Reading a minibinder interface with a MoaD/ThiS family protein

The target, a MoaD/ThiS family protein from Chloroflexota: MAILRIPSALRRYADGQAKISVTGATVGELLTALEKTHPTLRSRICDEKGQVKHFINIFVNQDEIRTLAGLDSAIGEQDEVSIIPAMAGGS

The starting minibinder, 93 residues long: MFLDEVGEIVKRYAGALAAERLVEVIKNPPDFEIFLESIAEQFKNDPVIHKLLTEMIDTLKNGRPPTKAQEQQFVTLMRQNPKFLKALAKPFQ

The site combines target helix residues A9, L10, R12, Y13 and R44, strand residues I56 and P85, and two loop segments, K53 to F55 and A86 to A88. It offers nonpolar surface alongside the positive charges of R12, R44 and K53. The binder meets it mainly with helix 3, joined by residues from helices 2 and 6.

All structures and binding effects here come from computation and would need testing in the laboratory. Each variant is compared with the parent sequence, meaning the best design up to that point.

1. Q42I replaces a glutamine in binder helix 3 that hydrogen-bonds to the backbone of target A86 and rests against A88. The mutation is predicted to be harmful, and Q42 stays. Isoleucine still meets A88, but its side chain cannot form a hydrogen bond. That loss is the likely cost, even though binder R21 gains a hydrogen bond to target H54 and binder F92 gains contact with the same histidine.

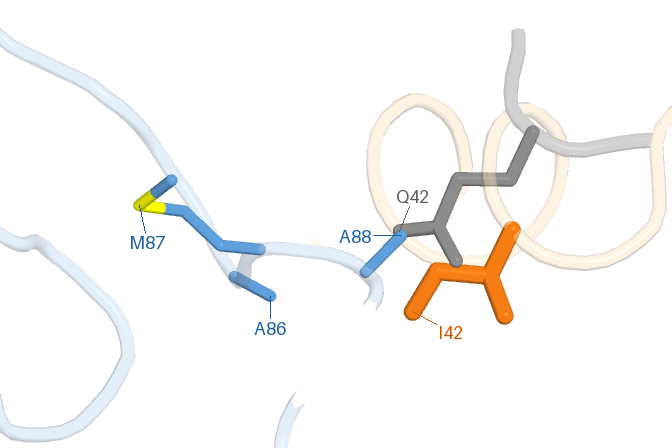
Q42I near target A86, M87 and A88, with the old side chain in gray, the new one in orange and target residues in blue. These views use one predicted model apiece and draw its polar contacts as dashes; the description keeps to bonds found in a majority of the models.

2. Binder F35, also in helix 3, lies against target F55 and A86, and F35D exchanges its ring for a short acid. This is predicted to be strongly deleterious, so the parent sequence stands. The variant cannot be placed reliably on the target. A plausible reason is that it both removes nonpolar contact and puts a charge where water has little access.

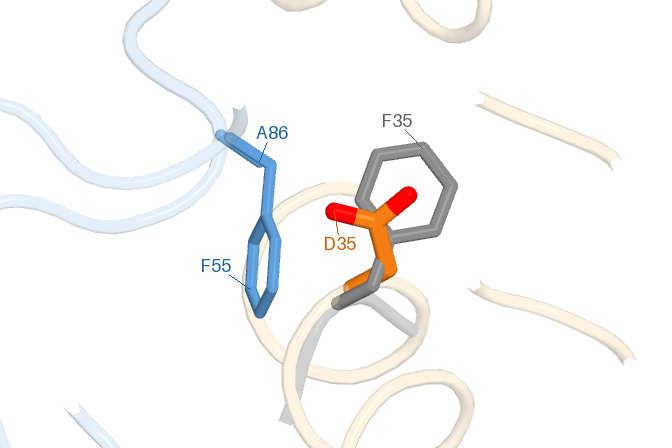
F35D laid onto the pose of the parent sequence, with target F55 and A86.

3. H50Y changes a histidine in binder helix 4 that has no consistent contact with the target. The variant is predicted to be neutral and is not carried forward. Tyrosine makes no lasting contact either, which probably explains why the exchange matters so little.

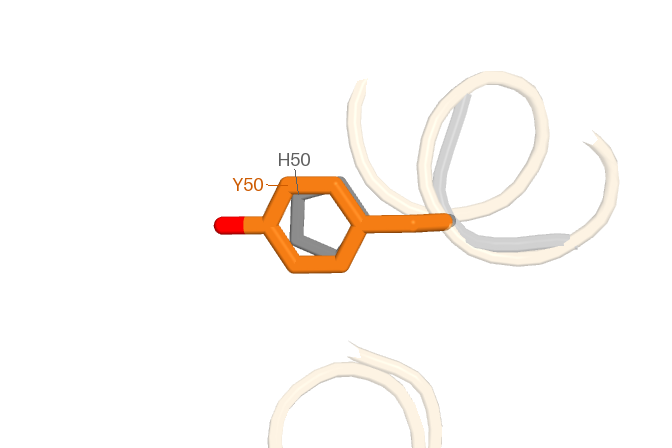
H50Y on the binder, with no target residue near enough to be drawn.

4. F35Y adds a hydroxyl to the binder ring that touches target F55 and A86. The addition is predicted to be harmless, but it brings no advantage and F35 is retained. Tyrosine meets the same target residues, suggesting that the aromatic ring does the work and that there is room for the hydroxyl.

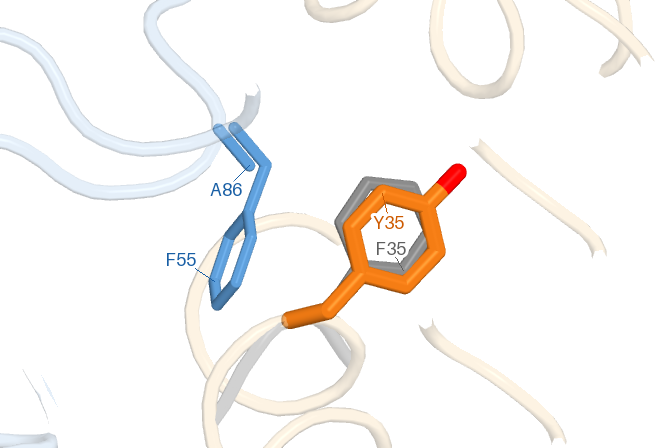
F35Y beside target F55 and A86.

5. In binder helix 3, E37 touches target A9 and forms a salt bridge with target R12. Replacing it with tyrosine, E37Y, is predicted to be neutral, and the parent sequence is unchanged. Y37 gives up the salt bridge and lies against target S8 and A9. Either the new packing offsets the loss, or this charge pair contributes little.

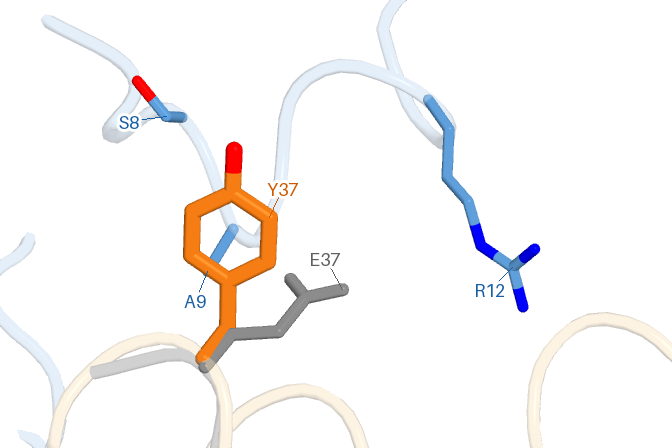
E37Y with target S8, A9 and R12.

6. E33K reverses the charge of a binder helix 3 residue that leans on target R12 and forms a salt bridge with it. The reversal is predicted to be deleterious and is set aside. K33 puts a positive charge near R12, so attraction probably turns into repulsion. Elsewhere, binder D31 gains a salt bridge with target R44, and binder K61 is no longer close to the like charge of R12, but these shifts do not appear to compensate.

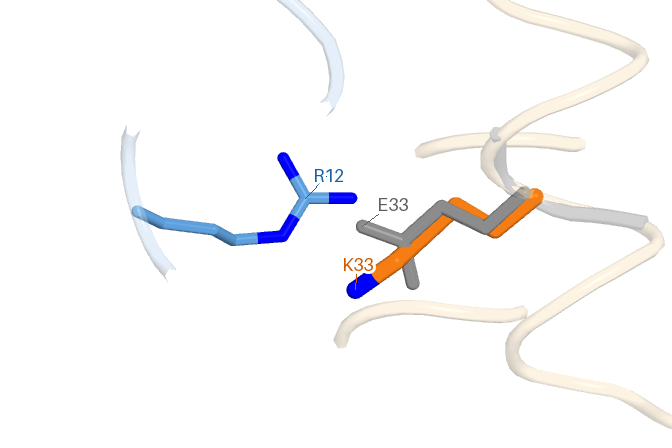
E33K next to target R12.

7. Binder D31, in helix 3, sits against target K53 and F55 and makes a salt bridge with K53. D31E keeps the charge and lengthens the side chain by one methylene group. It is predicted to be very harmful, and D31 remains. No dependable bound arrangement emerges, so new contacts cannot be read. The result suggests that the reach of the acid matters, and that a negative charge alone is insufficient.

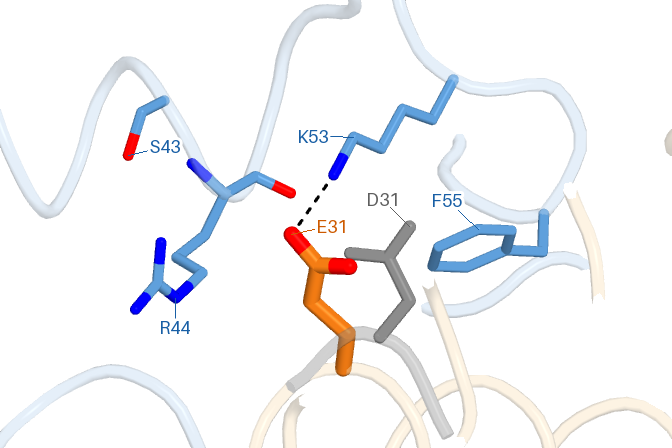
D31E among target S43, R44, K53 and F55.

8. E37S puts a small polar residue in place of the binder glutamate that contacts target A9 and pairs with R12. The effect is predicted to be neutral, so the parent sequence keeps E37. Serine only grazes A9, while binder D31 picks up a salt bridge with target R44. Together with E37Y, this suggests that the salt bridge from position 37 is dispensable.

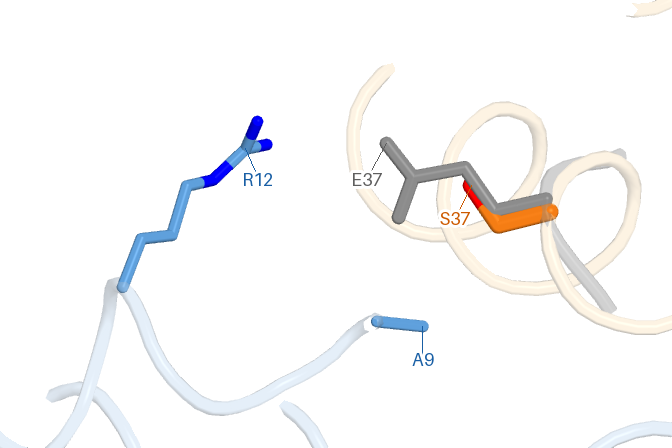
E37S with target A9 and R12.

9. S38G removes a side chain in binder helix 3 that touches target P85 and hydrogen-bonds to its backbone. The mutation is predicted to be beneficial, and this variant becomes the parent sequence. G38 only brushes target P85 and A86. Binder R21 gains a hydrogen bond to target H54, which binder F92 now also touches, while binder E37 loses its salt bridge with target R12 and binder P91 loses contact with target A86. Glycine usually costs helix stability, but here its small size may let the binder settle more favorably. The H54 contacts are unlikely to be the whole explanation, since they also appear with Q42I.

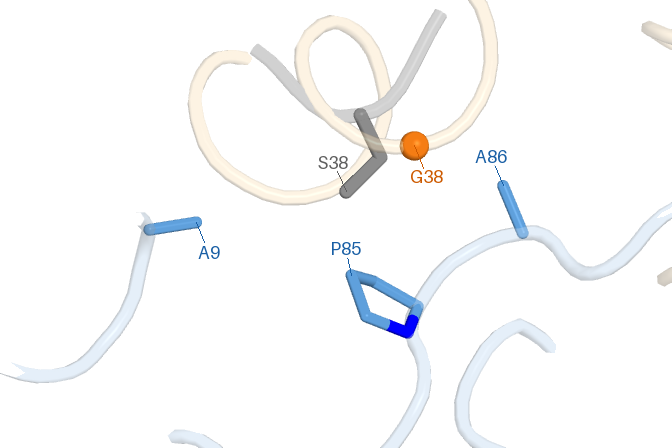
S38G near target A9, P85 and A86.

10. With G38 in place, F35L substitutes a branched aliphatic side chain for the binder ring that meets target F55 and A86. The substitution is predicted to be harmful and is dropped. Leucine keeps contact with F55 but not A86, although binder P91 regains its own contact with A86. Nonpolar character alone seems insufficient, and a broad ring probably spans this patch better.

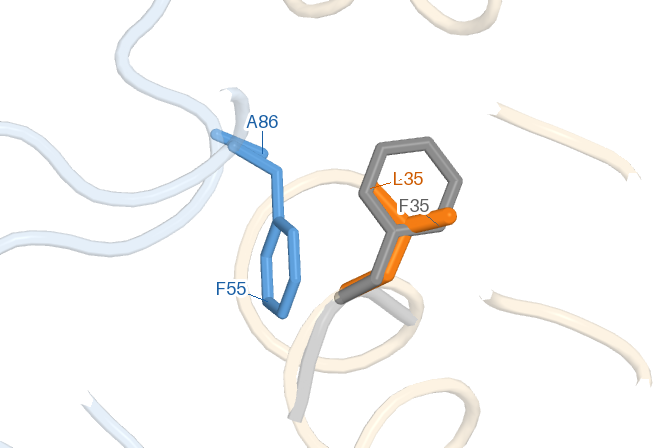
F35L beside target F55 and A86.

11. D31K places a long, positive side chain where the binder aspartate pairs with target K53 and touches F55. This variant is predicted to be strongly deleterious and is not kept. Its position on the target is uncertain. Repulsion from target K53 and R44 is plausible, though D31E suggests that extra length could be a problem in itself.

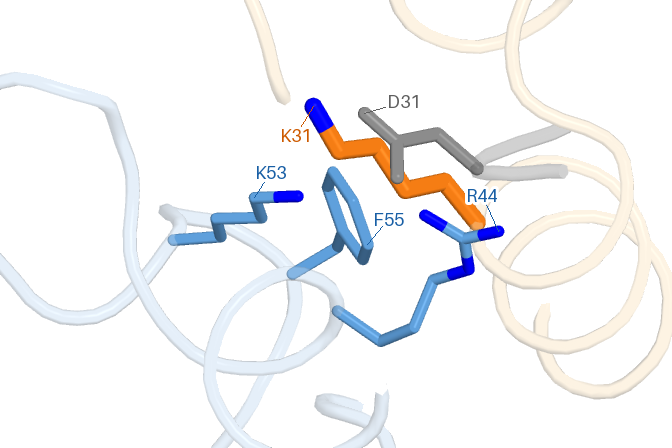
D31K with target R44, K53 and F55.

12. D31P exchanges the same binder aspartate, with its salt bridge to target K53 and its contact with F55, for proline. The exchange is predicted to be very harmful, leaving the parent sequence as it is. Again there is no trustworthy model of the complex. Proline cannot form the salt bridge and may also disturb the helix backbone. Taken together, the mutations at position 31 point to a need for both short length and negative charge.

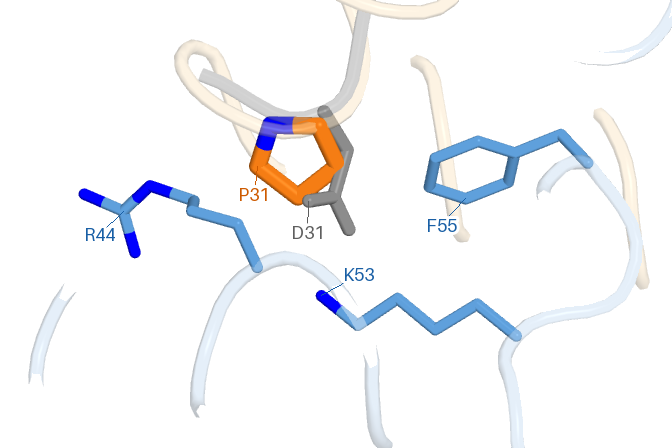
D31P with target R44, K53 and F55.

13. In binder helix 6, P91 rests on target F55. Changing it to alanine, P91A, is predicted to be deleterious, so proline stays. A91 still touches F55, and the contacts do not explain the difference. Proline may offer a closer fit or hold the end of the binder in a useful shape.

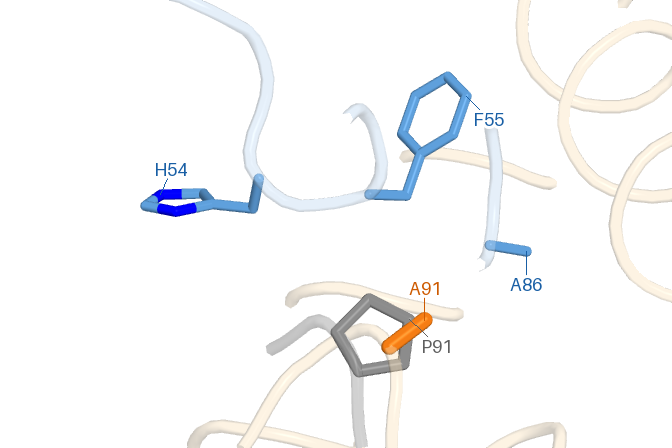
P91A near target H54, F55 and A86.

14. V25W brings a large aromatic side chain to binder helix 2, where valine contacts target F55. It is predicted to be strongly harmful, and V25 is retained. Tryptophan reaches target D47 and K53 as well as F55, so touching more of the target does not guarantee a better design. Its bulk may crowd the region where binder D31 meets K53.

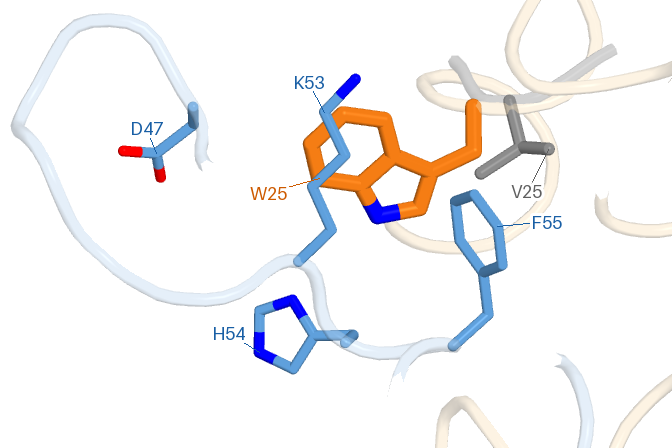
V25W among target D47, K53, H54 and F55.

15. Binder R21, in helix 2, lies against target H54 and hydrogen-bonds to it in the parent sequence. R21N shortens it to an uncharged amide. The mutation is predicted to be harmful and is not adopted. N21 makes only glancing contact with H54. Asparagine can form hydrogen bonds, but it probably lacks the reach to make this one.

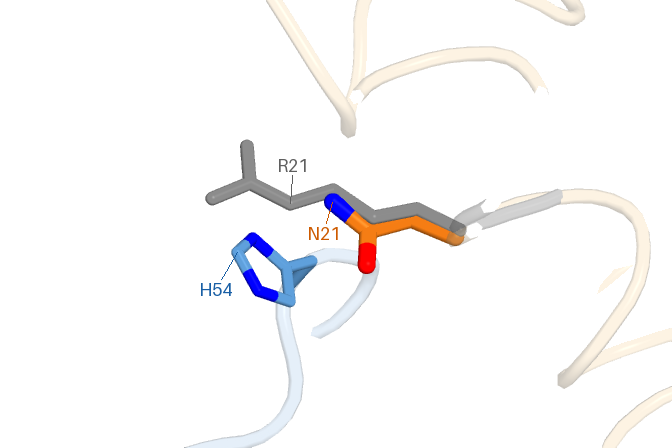
R21N next to target H54.

16. R21S puts a still smaller polar residue in place of the binder arginine that touches and hydrogen-bonds to target H54. This too is predicted to be deleterious, and R21 stays. Serine scarcely reaches the histidine, and the hydrogen bond is absent. Both replacements are consistent with a need for length, although neither separates length from charge.

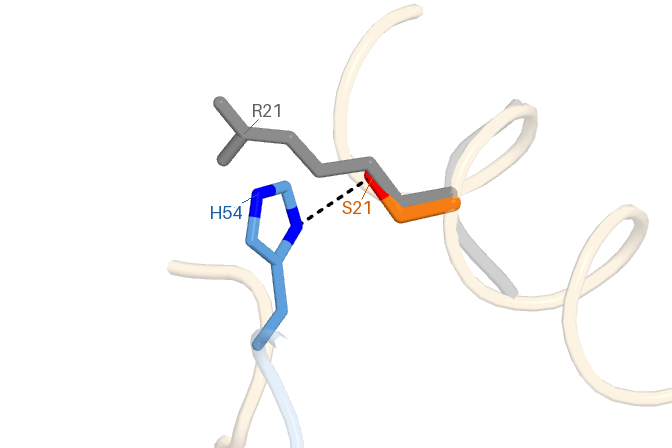
R21S next to target H54.

17. P91L gives the binder a larger, more flexible nonpolar side chain where proline meets target F55. The variant is predicted to be very harmful and is set aside. L91 contacts target A86 and M87 and no longer touches F55. Alanine keeps the F55 contact and costs less, so the likely reading is that this position needs to stay on F55, with proline fitting best of the three.

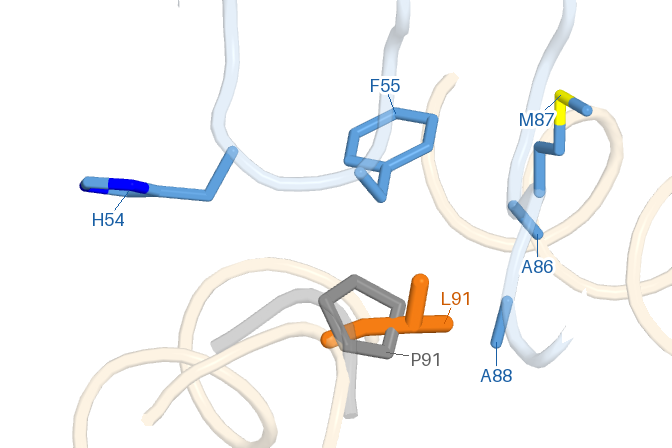
P91L with target H54, F55, A86, M87 and A88.

18. F35Y is now made in the parent sequence carrying G38, where binder F35 still lies against target F55 and A86. It is predicted to be neutral once more, and phenylalanine is kept. Y35 preserves those contacts, and binder P91 regains contact with A86. Tolerance of tyrosine in both backgrounds supports the idea that the ring is the important feature.

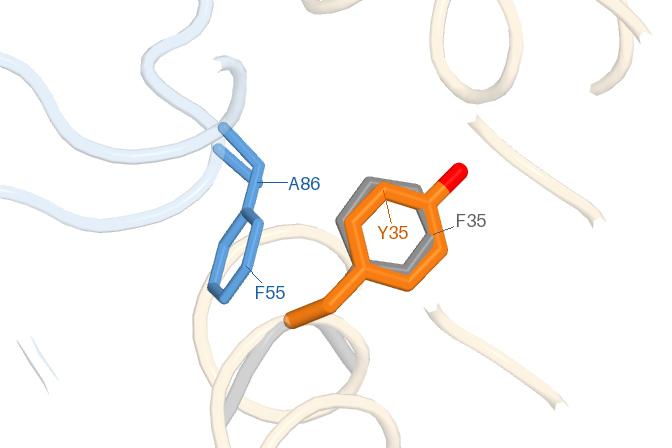
F35Y in the G38 background, with target F55 and A86.

19. E37S is also made alongside G38. In this parent sequence, binder E37 touches target A9 but has no salt bridge with target R12. Here the mutation is predicted to be helpful, and it is carried forward. S37 lightly touches target A9 and P85. A glutamate without its charge partner may be costly to hold at the interface, and a small neutral residue would ease that cost. The same mutation is neutral beside S38, so its value appears to depend on its neighbor.

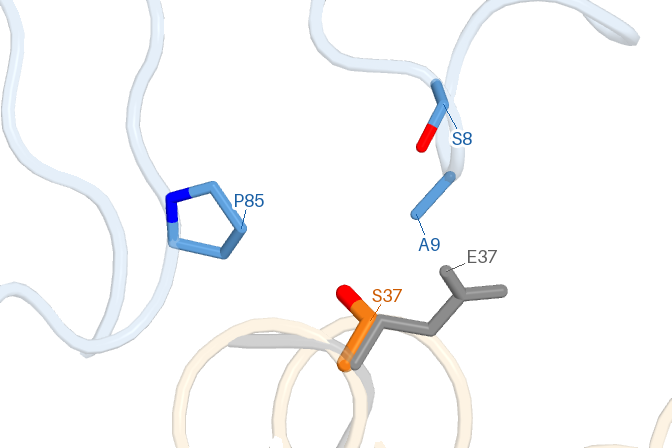
E37S in the G38 background, with target S8, A9 and P85.

The best design overall carries S38G and E37S. It is predicted to be a large improvement on the start, and its interface is modelled with confidence.

Its sequence: MFLDEVGEIVKRYAGALAAERLVEVIKNPPDFEIFLSGIAEQFKNDPVIHKLLTEMIDTLKNGRPPTKAQEQQFVTLMRQNPKFLKALAKPFQ

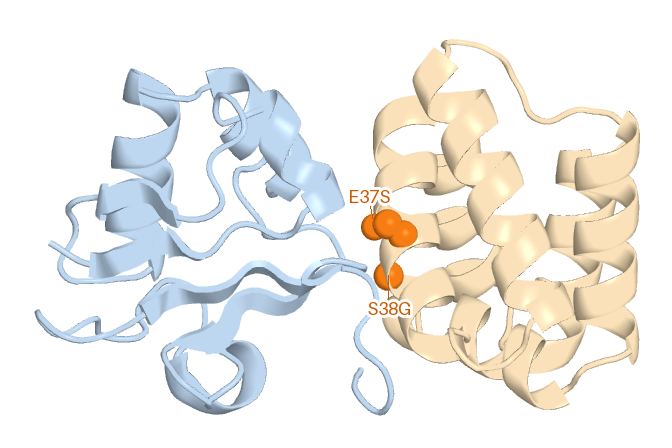
The whole final complex, with the target in pale blue, the binder in pale orange and the side chains that differ from the start as orange spheres.

The predictions favor a binder that surrounds target F55 with closely fitted side chains. On the binder, that means an aromatic ring at 35, either phenylalanine or tyrosine, a compact valine at 25 and proline at 91. Binder P30, I34, I39 and F92 add nonpolar contact across the site, though no variant tests them.

Among the binder's polar residues, the predictions favor aspartate at 31 for target K53, glutamate at 33 for target R12, a long arginine at 21 for target H54, and glutamine at 42 for the backbone of target A86. Facing target A9 and P85, small residues do best: glycine at 38 and, once that is present, serine at 37.

The changes to avoid in the binder, on these predictions, are positive charge at 31 or 33, a longer acid or proline at 31, loss of the ring at 35, tryptophan at 25, alanine or leucine at 91, and side chains at 21 or 42 that give up their hydrogen bonds to the target.